Target, an SCP2 domain-containing protein: MAYLFPSAEWVAAFKDALNNNEAYRKSAAKWEGDFYFIVKGKGLEKPFVMYLDLWHGECREAHVVEDMSEKTPEFVIEGDIEVYKQIFEKKLDPIRALVSRKLKLKGNLGKIMRSVKATLDLVNSAASVPTTYPDS

Starting minibinder: ENNFMSVSELKEAVEDAYEDGDSKEALVKLLEDGRDFFRLRAAEGDFADVYSQEDADEVEAFVDAFKERIN

In silico complex, binder last:
């Protein structure tokens, strides 16, 4: 079964994939930090926001956000749907995307850059979700 | 290792940030984060095929020169 990216169903599938990824559990064992991921662009009527609470190799909470004042995450990442797609398809390295600003970041880039294996395992978890994308 | 960030791509990102009018503080932070990234990757065996001490040394020199340029 394939899940539309972005959607509430995709976010739920991503949380499950992440919590079943032993590589991520190991590489992110010391990670403490939560995120908004904002998806915007063609095929979307408004920006889609998802919240992920990432803690010690687990995703403790993941859901769609309608009101961005709901949380004050340590990191806010924003990018066009095509950039997320390129990352999931292994056509664009996530660290490269952040450094080149294809993904905009509010938060400490250096903390993310010191956690490369965890970042790659997070992306691998997302890439493992069977995914479809909106028509343009 | 899908298009891992290279020394040249870090340099390009710093130049682009400078041309976009980023503050001195933001440029220094990007430079130092990039330096630390290459230092760590050169020290880790998992990335030996991608990153070297020569890469880290090249970034160190770039960071020092760029900091002087924007001083």
């Amino acid at each position: 079964m394939a899940y539309l990216f972005p959607s509430a169903e995709w976010v739920a599938a991503f949380k499950d994939a992440l919590n079943n990824n032993e590589a991520y559990r190991k590489s992110a064992a010391k990670w403490e930090g939560d995120f908004y991921f904002i998806v915007k662009g063609k095929g979307l009527e408004k920006p889609f926001v998802m919240y992920l609470d990432l803690w010690h190799g687990e995703c403790r909470e993941a859901h769609v956000v309608e009101d961005m004042s709901e949380k004050t995450p340590e990191f806010v990442i924003e990018g066009d749907i095509e950039v997320y797609k390129q990352i999931f398809e292994k056509k664009l390295d996530p660290i490269r995307a952040l450094v080149s600003r294809k993904l905009k970041l509010k938060g400490n880039l250096g903390k993310i850059m010191r956690s490369v294996k965890a970042t790659l395992d997070l992306v691998n978890s997302a890439a493992s979700v069977p995914t479809t994308y909106p028509d343009s | 290792e899908n298009n891992f960030m290279s020394v040249s791509e870090l340099k390009e990102a710093v130049e682009d940030a400078y041309e976009d009018g980023d503050s001195k503080e933001a440029l220094v932070k990007l430079l130092e984060d990039g330096r630390d990234f290459f230092r760590l990757r050169a020290a880790e065996g998992d990335f030996a095929d991608v990153y070297s001490q020569e890469d880290a040394d090249e970034v160190e020199a770039f960071v020092d020169a760029f900091k002087e340029r924007i001083n």

All structures and outcomes below were computational predictions, and none was measured in the laboratory.

## Trial 1

Predicted binding after Ala17Gln/Asp33Asn was worse than that of the starting design, which remained the reference. In the binder, Ala17 of helix 1 had grazed target Arg101, while Asp33 of helix 2 had rested on target Gly110 and hydrogen-bonded to its backbone. The variant could not be placed reliably on the target. An amide may have been a poorer backbone partner than a carboxylate, but the mutations were not separated.

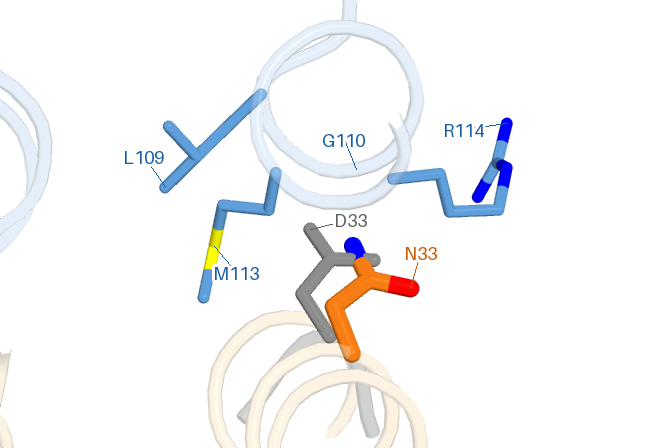
Asp33Asn overlaid on the earlier pose near target Gly110 and Met113, with the old side chain gray, the new one orange and target residues blue. The close-ups each come from a single predicted structure, whose polar contacts are dashed; some don't hold up in repeat predictions, and the text doesn't count them.

## Trial 2

The Asn3Glu/Asp22Glu variant was predicted to bind about as well as the reference and was not retained. In the binder's N-terminal loop, Asn3 had hydrogen-bonded to the backbone of target Lys91, whereas Glu3 only brushed target Asp93. At loop position 22, the longer acid preserved the salt bridge to target Arg101.

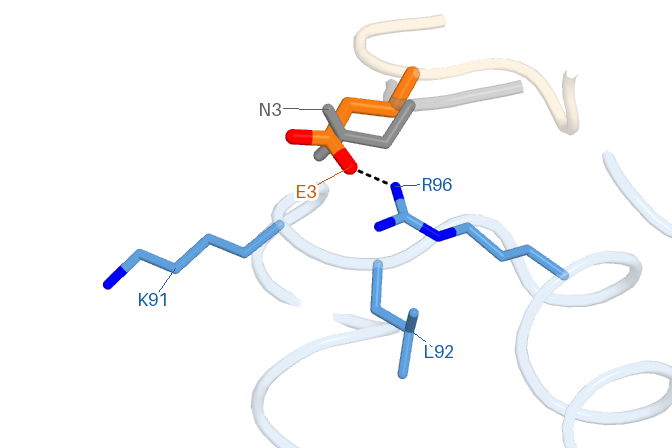
Asn3Glu beside target Lys91, Leu92 and Arg96.

## Trial 3

Following Asn2Ser/Phe4Arg, the target was expected to be bound better, and this variant became the reference. The old loop residues had leaned on target Lys90 and Leu120, respectively, while their replacements made only marginal contact. Elsewhere, binder Asn3 gained a hydrogen bond to the target Lys90 backbone and binder Met5 reached target Ile95, although binder Phe47 left target Val116. The benefit may therefore have come from a resettled loop.

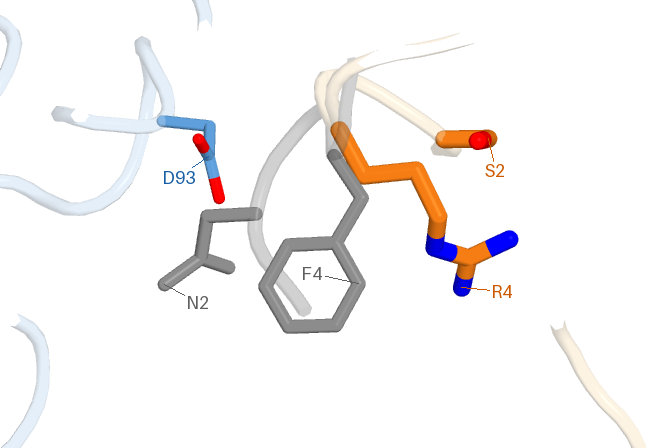
Asn2Ser/Phe4Arg near target Asp93, with the old binder superimposed on the new pose.

## Trial 4

With Glu9Asp/Ala17Gln/Asp22Pro, the binder ended up with far worse predicted binding, and the reference stood. Asp9 in helix 1 kept the salt bridge to target Arg96, and Gln17 added a hydrogen bond to the target Val99 backbone. Pro22 lay against target Arg101 without the former charge pairing, and binder Lys29 lost its hydrogen bond to target Asn108. Proline's rigid backbone may have distorted the loop, though its effect was not isolated.

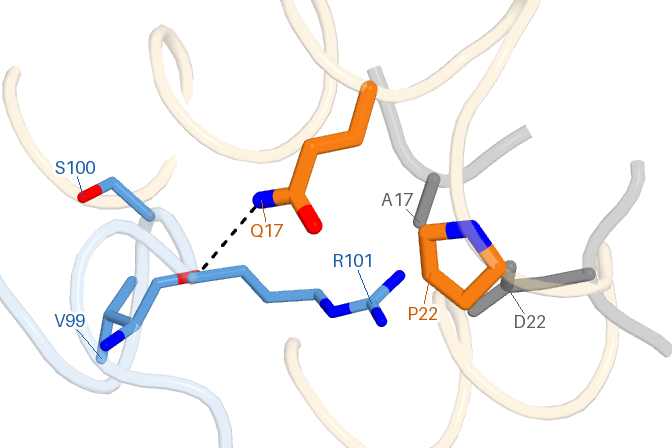
Ala17Gln/Asp22Pro with target Val99, Ser100 and Arg101.

## Trial 5

The prediction placed Arg4Met/Asp36Glu/Glu44Asp far above the reference, and all three mutations were carried forward. Neither original acid had engaged the target steadily. Now Glu36 in helix 2 lay against target Arg114, and Asp44 in the following loop formed a salt bridge with target Lys117. Met4 lightly touched target Asp93 and Leu120, and binder Phe47 regained target Val116. Better placement of acids along this basic stretch plausibly helped, but no single mutation could be credited.

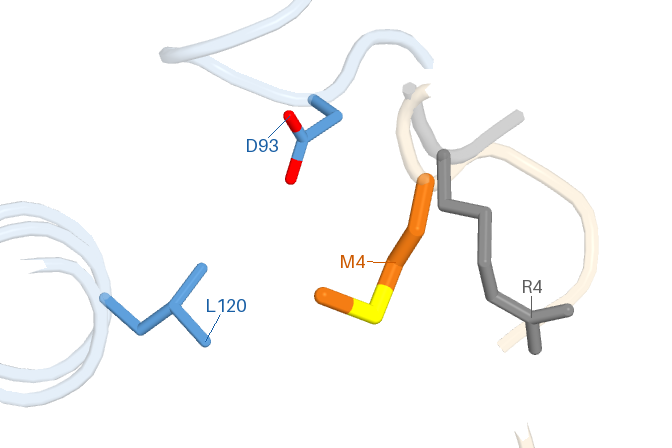
Arg4Met near target Asp93 and Leu120.

## Trial 6

According to the prediction, Met5Leu/Glu9Asp bound better than the reference, which it replaced. Like the methionine, binder Leu5 sat against target Arg96 and Val99, and the shorter acid at position 9 still paired with that arginine. Binder Asn3 gained contact with target Leu92, while binder Leu40 lost target Arg114. These small shifts did not clearly explain the improvement.

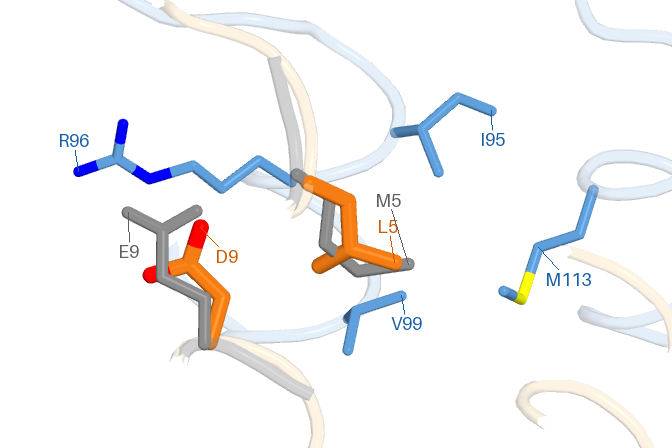
Met5Leu/Glu9Asp with target Ile95, Arg96, Val99 and Met113.

## Trial 7

Modelled binding after Leu5Glu/Asp20Lys was far worse than that of the reference, which was kept. No dependable arrangement of the complex emerged. Glu5 put a charge where leucine had covered target Arg96 and Val99, probably a poor match for a partly nonpolar surface. Lys20 in helix 1 may also have been repelled by target Arg101, which the aspartate had grazed.

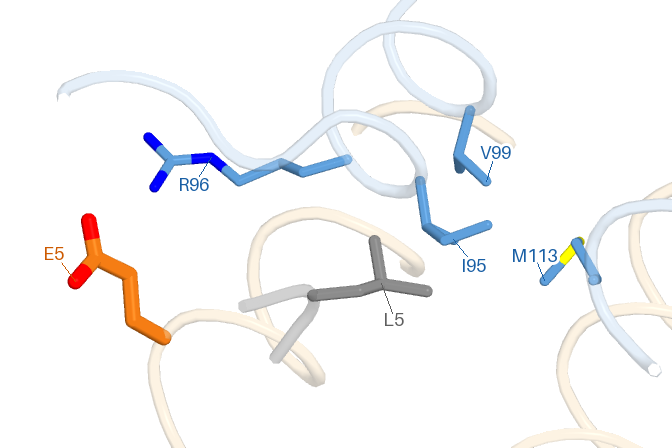
Leu5Glu overlaid on the earlier pose, with target Ile95, Arg96, Val99 and Met113.

## Trial 8

The Arg41Met/Asp46Glu variant was computed to bind about the same, leaving the reference unchanged. Met41 in helix 2 rested on target Val116 as arginine had, suggesting that this contact needed only an aliphatic chain. In the adjoining loop, Glu46 maintained both the packing and the salt bridge with target Lys117.

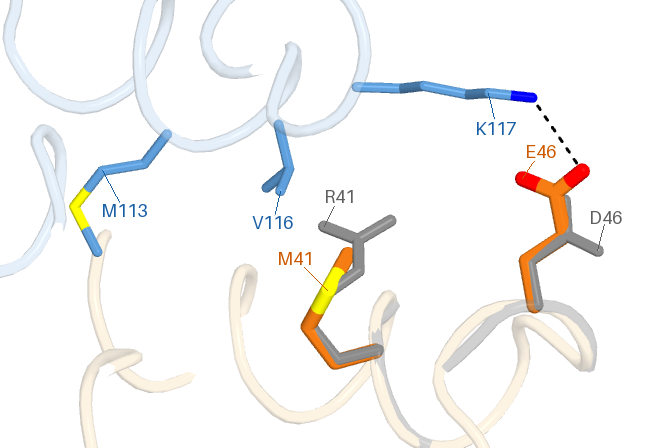
Arg41Met/Asp46Glu beside target Met113, Val116 and Lys117.

## Trial 9

Following Leu5Phe/Ala17Tyr/Asp22Glu, the target was expected to be bound as well as by the reference, which stayed in place. Binder Phe5 extended the leucine's contacts to target Ile95 and Met113. Tyr17 hydrogen-bonded to the target Val99 backbone, and Glu22 still paired with target Arg101. However, binder Asn3 and Met4 lost their packing against target Leu92 and Asp93, respectively, which may have offset the additions.

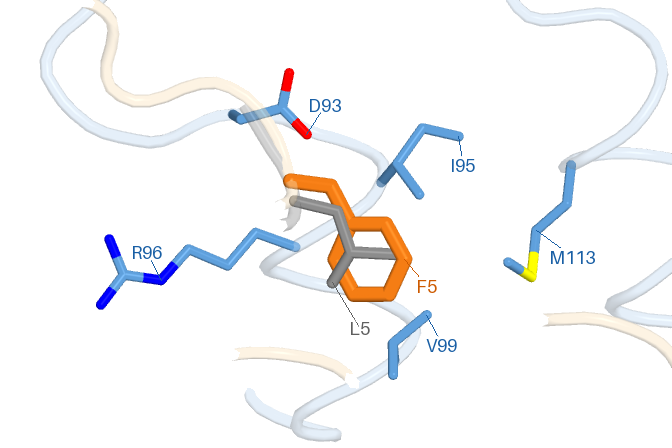
Leu5Phe among target Ile95, Arg96, Val99 and Met113.

## Trial 10

With Leu5Phe/Ala17Arg/Asp22Glu, predicted binding ended up about where it had been, and the mutations were not adopted. Binder Phe5 and Glu22 behaved as in the preceding trial. Arg17 hydrogen-bonded to the target Val99 backbone but brought its positive charge close to target Arg101. Again, a broader set of contacts brought no net advantage.

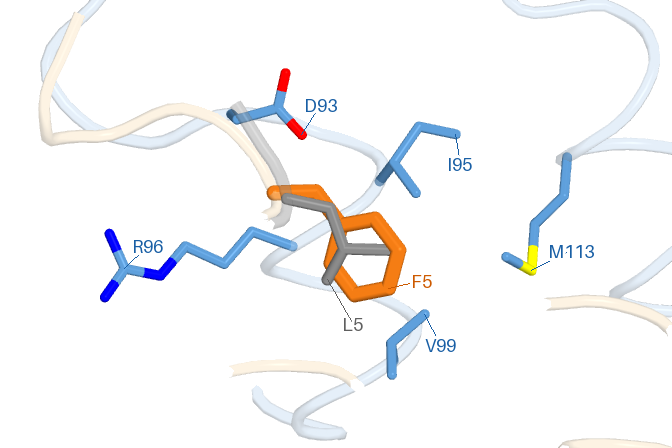
Leu5Phe with target Asp93, Ile95, Arg96, Val99 and Met113.

## Trial 11

The calculation ranked Asn3Asp/Met4His below the reference, and the variant was dropped. Binder Asn3 had hydrogen-bonded to the backbones of target Lys90 and Lys91, nestled against target Leu92 and Asp93, and made a backbone hydrogen bond with target Arg96. Asp3 exchanged this network for a salt bridge to that arginine, while His4 only skimmed target Asp93, where methionine had packed. The new charge pair apparently could not replace the close fit to the target loop.

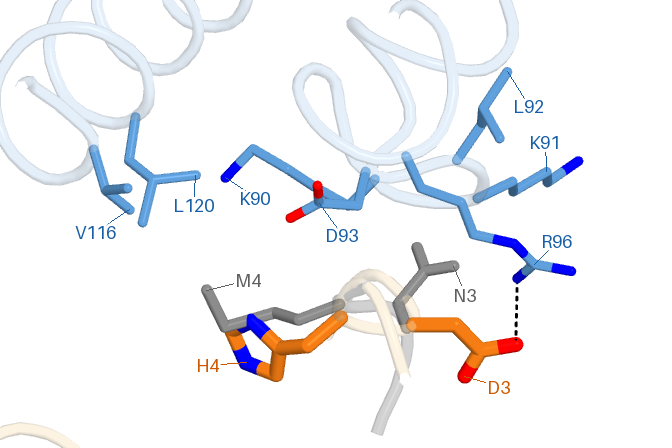
Asn3Asp/Met4His alongside target Lys90, Lys91, Leu92, Asp93 and Arg96.

## Trial 12

According to the prediction, Asp33Tyr/Asp46Glu bound far worse, so the reference was retained. The binder adopted a different pose, with Tyr33 leaving target Gly110 for target Asp93, Ile95, Arg96 and Val116, and Glu46 making no lasting contact. Because Asp46Glu had been tolerated in trial 8, tyrosine was the likelier cause. Its ring probably could not fit where a small acid had approached the glycine backbone.

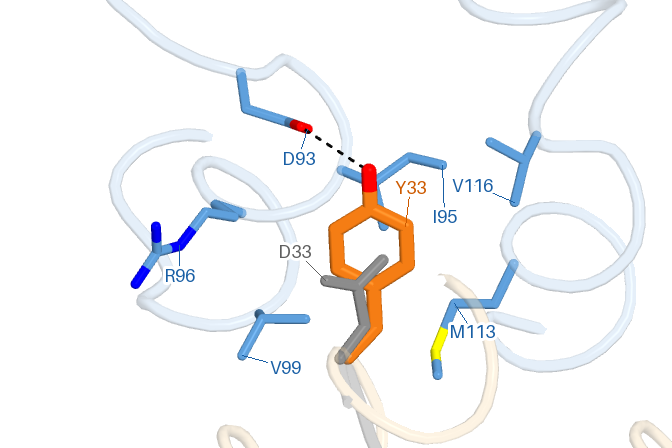
Asp33Tyr near target Asp93, Ile95, Arg96 and Val116, with the old binder superimposed on the new pose.

## Trial 13

Computed binding after Met4Lys/Ala13Glu/Lys29His was far worse than that of the reference, and none of the mutations was kept. Binder Lys4 and Glu13 formed new salt bridges with target Asp93 and Arg101, respectively, but His29 in helix 2 lost the lysine's hydrogen bond to target Asn108. That loss, or the cost of charging two nonpolar contact positions, may have outweighed the bridges. Ala13 in helix 1 had offered target Val99 only a methyl group.

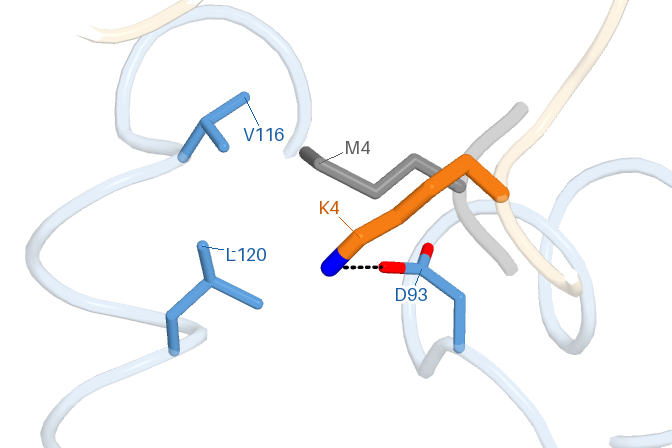
Met4Lys near target Asp93, Val116 and Leu120.

## Trial 14

The Ala17Arg/Asn71Gln variant was predicted to bind much like the reference and did not displace it. Binder Arg17 again reached the target Val99 backbone and lay against target Arg101, so charge repulsion may have cancelled the value of its hydrogen bond. The binder's C-terminal residue had no persistent target contact in either form.

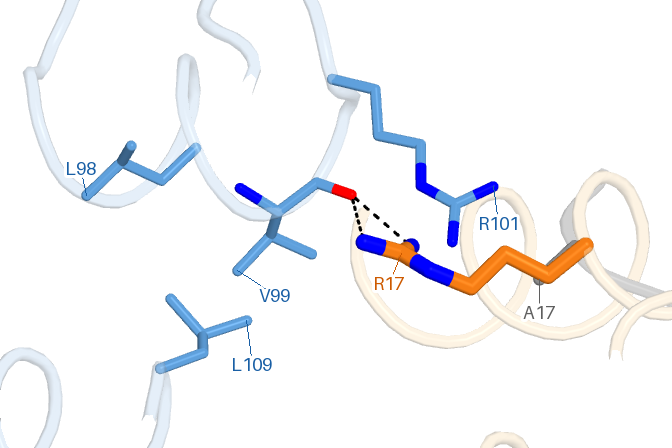
Ala17Arg with target Leu98, Val99, Arg101 and Leu109.

## Trial 15

Following Met4Phe/Leu5Phe, the target was expected to be bound less well, and the reference held. Binder Phe5 again added target Ile95 and Met113, but Phe4 had little contact with target Asp93, and binder Asn3 lost target Leu92. Since Leu5Phe had been tolerated in other combinations, the decline pointed to Phe4 or to crowding between adjacent rings.

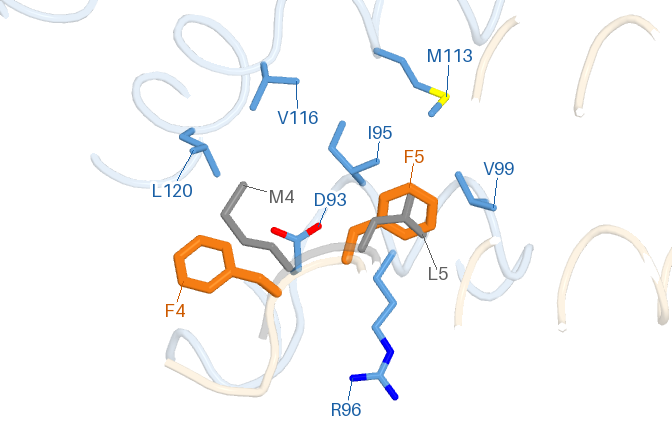
Met4Phe/Leu5Phe beside target Asp93, Ile95, Arg96, Val99 and Met113.

## Trial 16

With Ala17Gln/Asp22Val, the binder was modelled as binding about as well as before, and the reference was unchanged. Val22 gave up the salt bridge to target Arg101, but binder Asp20 formed one instead, and Gln17 hydrogen-bonded to the target Val99 backbone. An acid at position 22 thus seemed dispensable here. The tolerance of Gln17 also made Asp33Asn and Asp22Pro the likelier liabilities in trials 1 and 4.

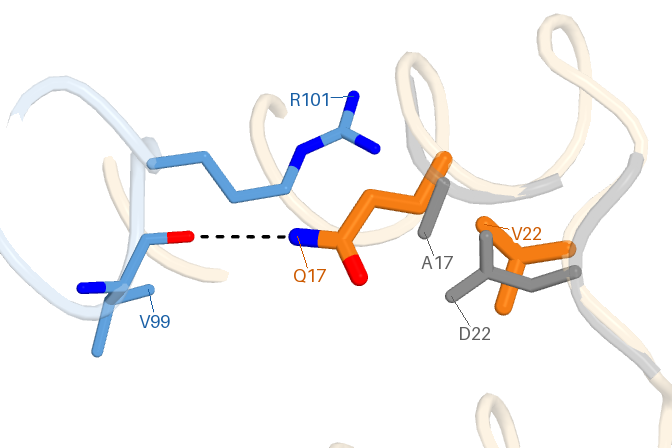
Ala17Gln/Asp22Val near target Val99 and Arg101.

## Trial 17

The prediction put Met4Thr/Asp46Gln far below the reference, and the variant was set aside. Neutral Gln46 still lay against target Lys117, but the salt bridges to that lysine from binder positions 44 and 46 both disappeared. Thr4 retained only a glancing contact with target Asp93. The contrast with Glu46 in trial 8 suggested that the negative charge mattered, although losing Met4 may have contributed.

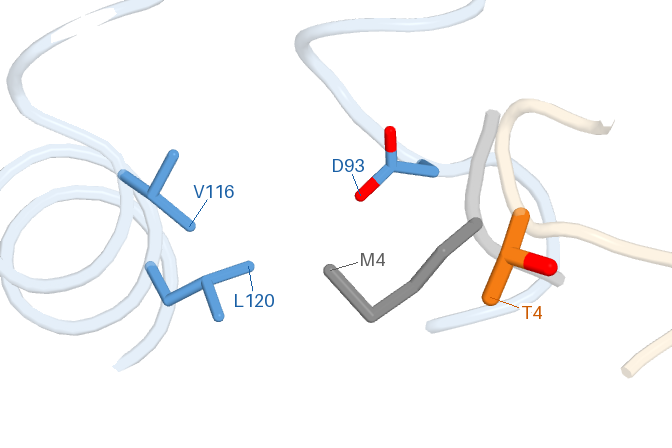
Met4Thr with target Asp93, Val116 and Leu120.

## Trial 18

According to the prediction, Asn3Ile/Gly34Ser/Glu36Ile bound about as well as the reference, and it was not carried forward. Binder Ile3 lacked the asparagine's hydrogen bonds but lay along target Lys90 through Asp93, suggesting that packing could substitute for them. In helix 2, Ser34 scarcely reached target Met113, like the glycine before it. Ile36 kept the contact with target Arg114, which gained a possibly compensating salt bridge from binder Asp33.

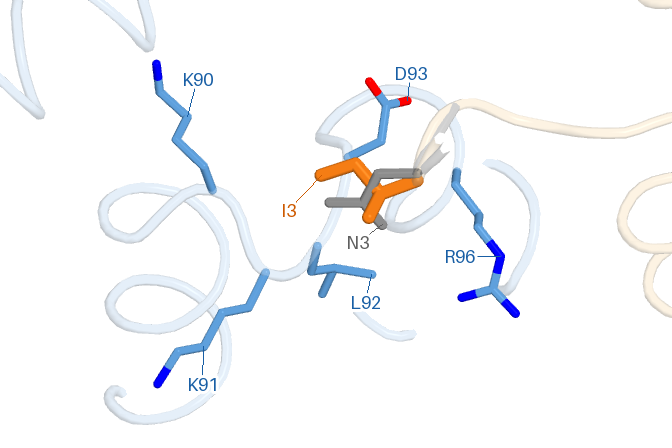
Asn3Ile alongside target Lys90, Lys91, Leu92, Asp93 and Arg96.

## Overall best design and target preferences

The best design was that of trial 6, which differed from the start by Asn2Ser/Phe4Met/Met5Leu/Glu9Asp/Asp36Glu/Glu44Asp. Its predicted binding was far better than that of the start, and its interface was modelled with confidence.

Final sequence: ESNMLSVSDLKEAVEDAYEDGDSKEALVKLLEDGREFFRLRAADGDFADVYSQEDADEVEAFVDAFKERIN

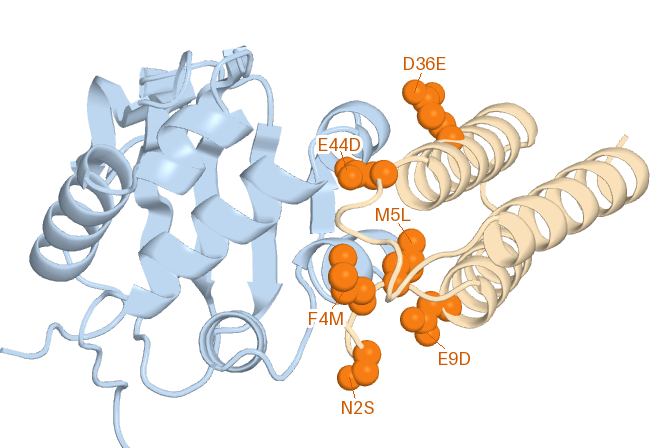
The whole final complex, with the target pale blue, the binder pale orange and side chains that differ from the start as orange spheres.

The predictions favored a nonpolar center bordered by acids, although combined mutations left individual preferences as inferences. Binder Leu5 and Ala13 covered target Val99, Phe37 met target Ile95, Met113 and Val116, and Phe47 met target Val116, Lys117 and Leu120. Neither phenylalanine was varied. Around them, binder Asp9 paired with target Arg96, Asp22 with target Arg101, and Asp44 and Asp46 with target Lys117, while Glu36 rested on target Arg114.

Against the target's backbone and loops, the favored binder residues were asparagine or a closely packed isoleucine at position 3, methionine at 4, lysine at 29 and aspartate at 33. Position 17 accepted several larger side chains without net benefit, and positions 36 and 41 accepted nonpolar ones.

The predictions argued against charges at binder positions 5 and 13, lysine at 20, proline at 22, histidine at 29, an amide or bulky ring at 33, and a neutral residue at 46. They favored preserving the close nonpolar fit and the acids facing target Lys117 over simply adding contacts or salt bridges.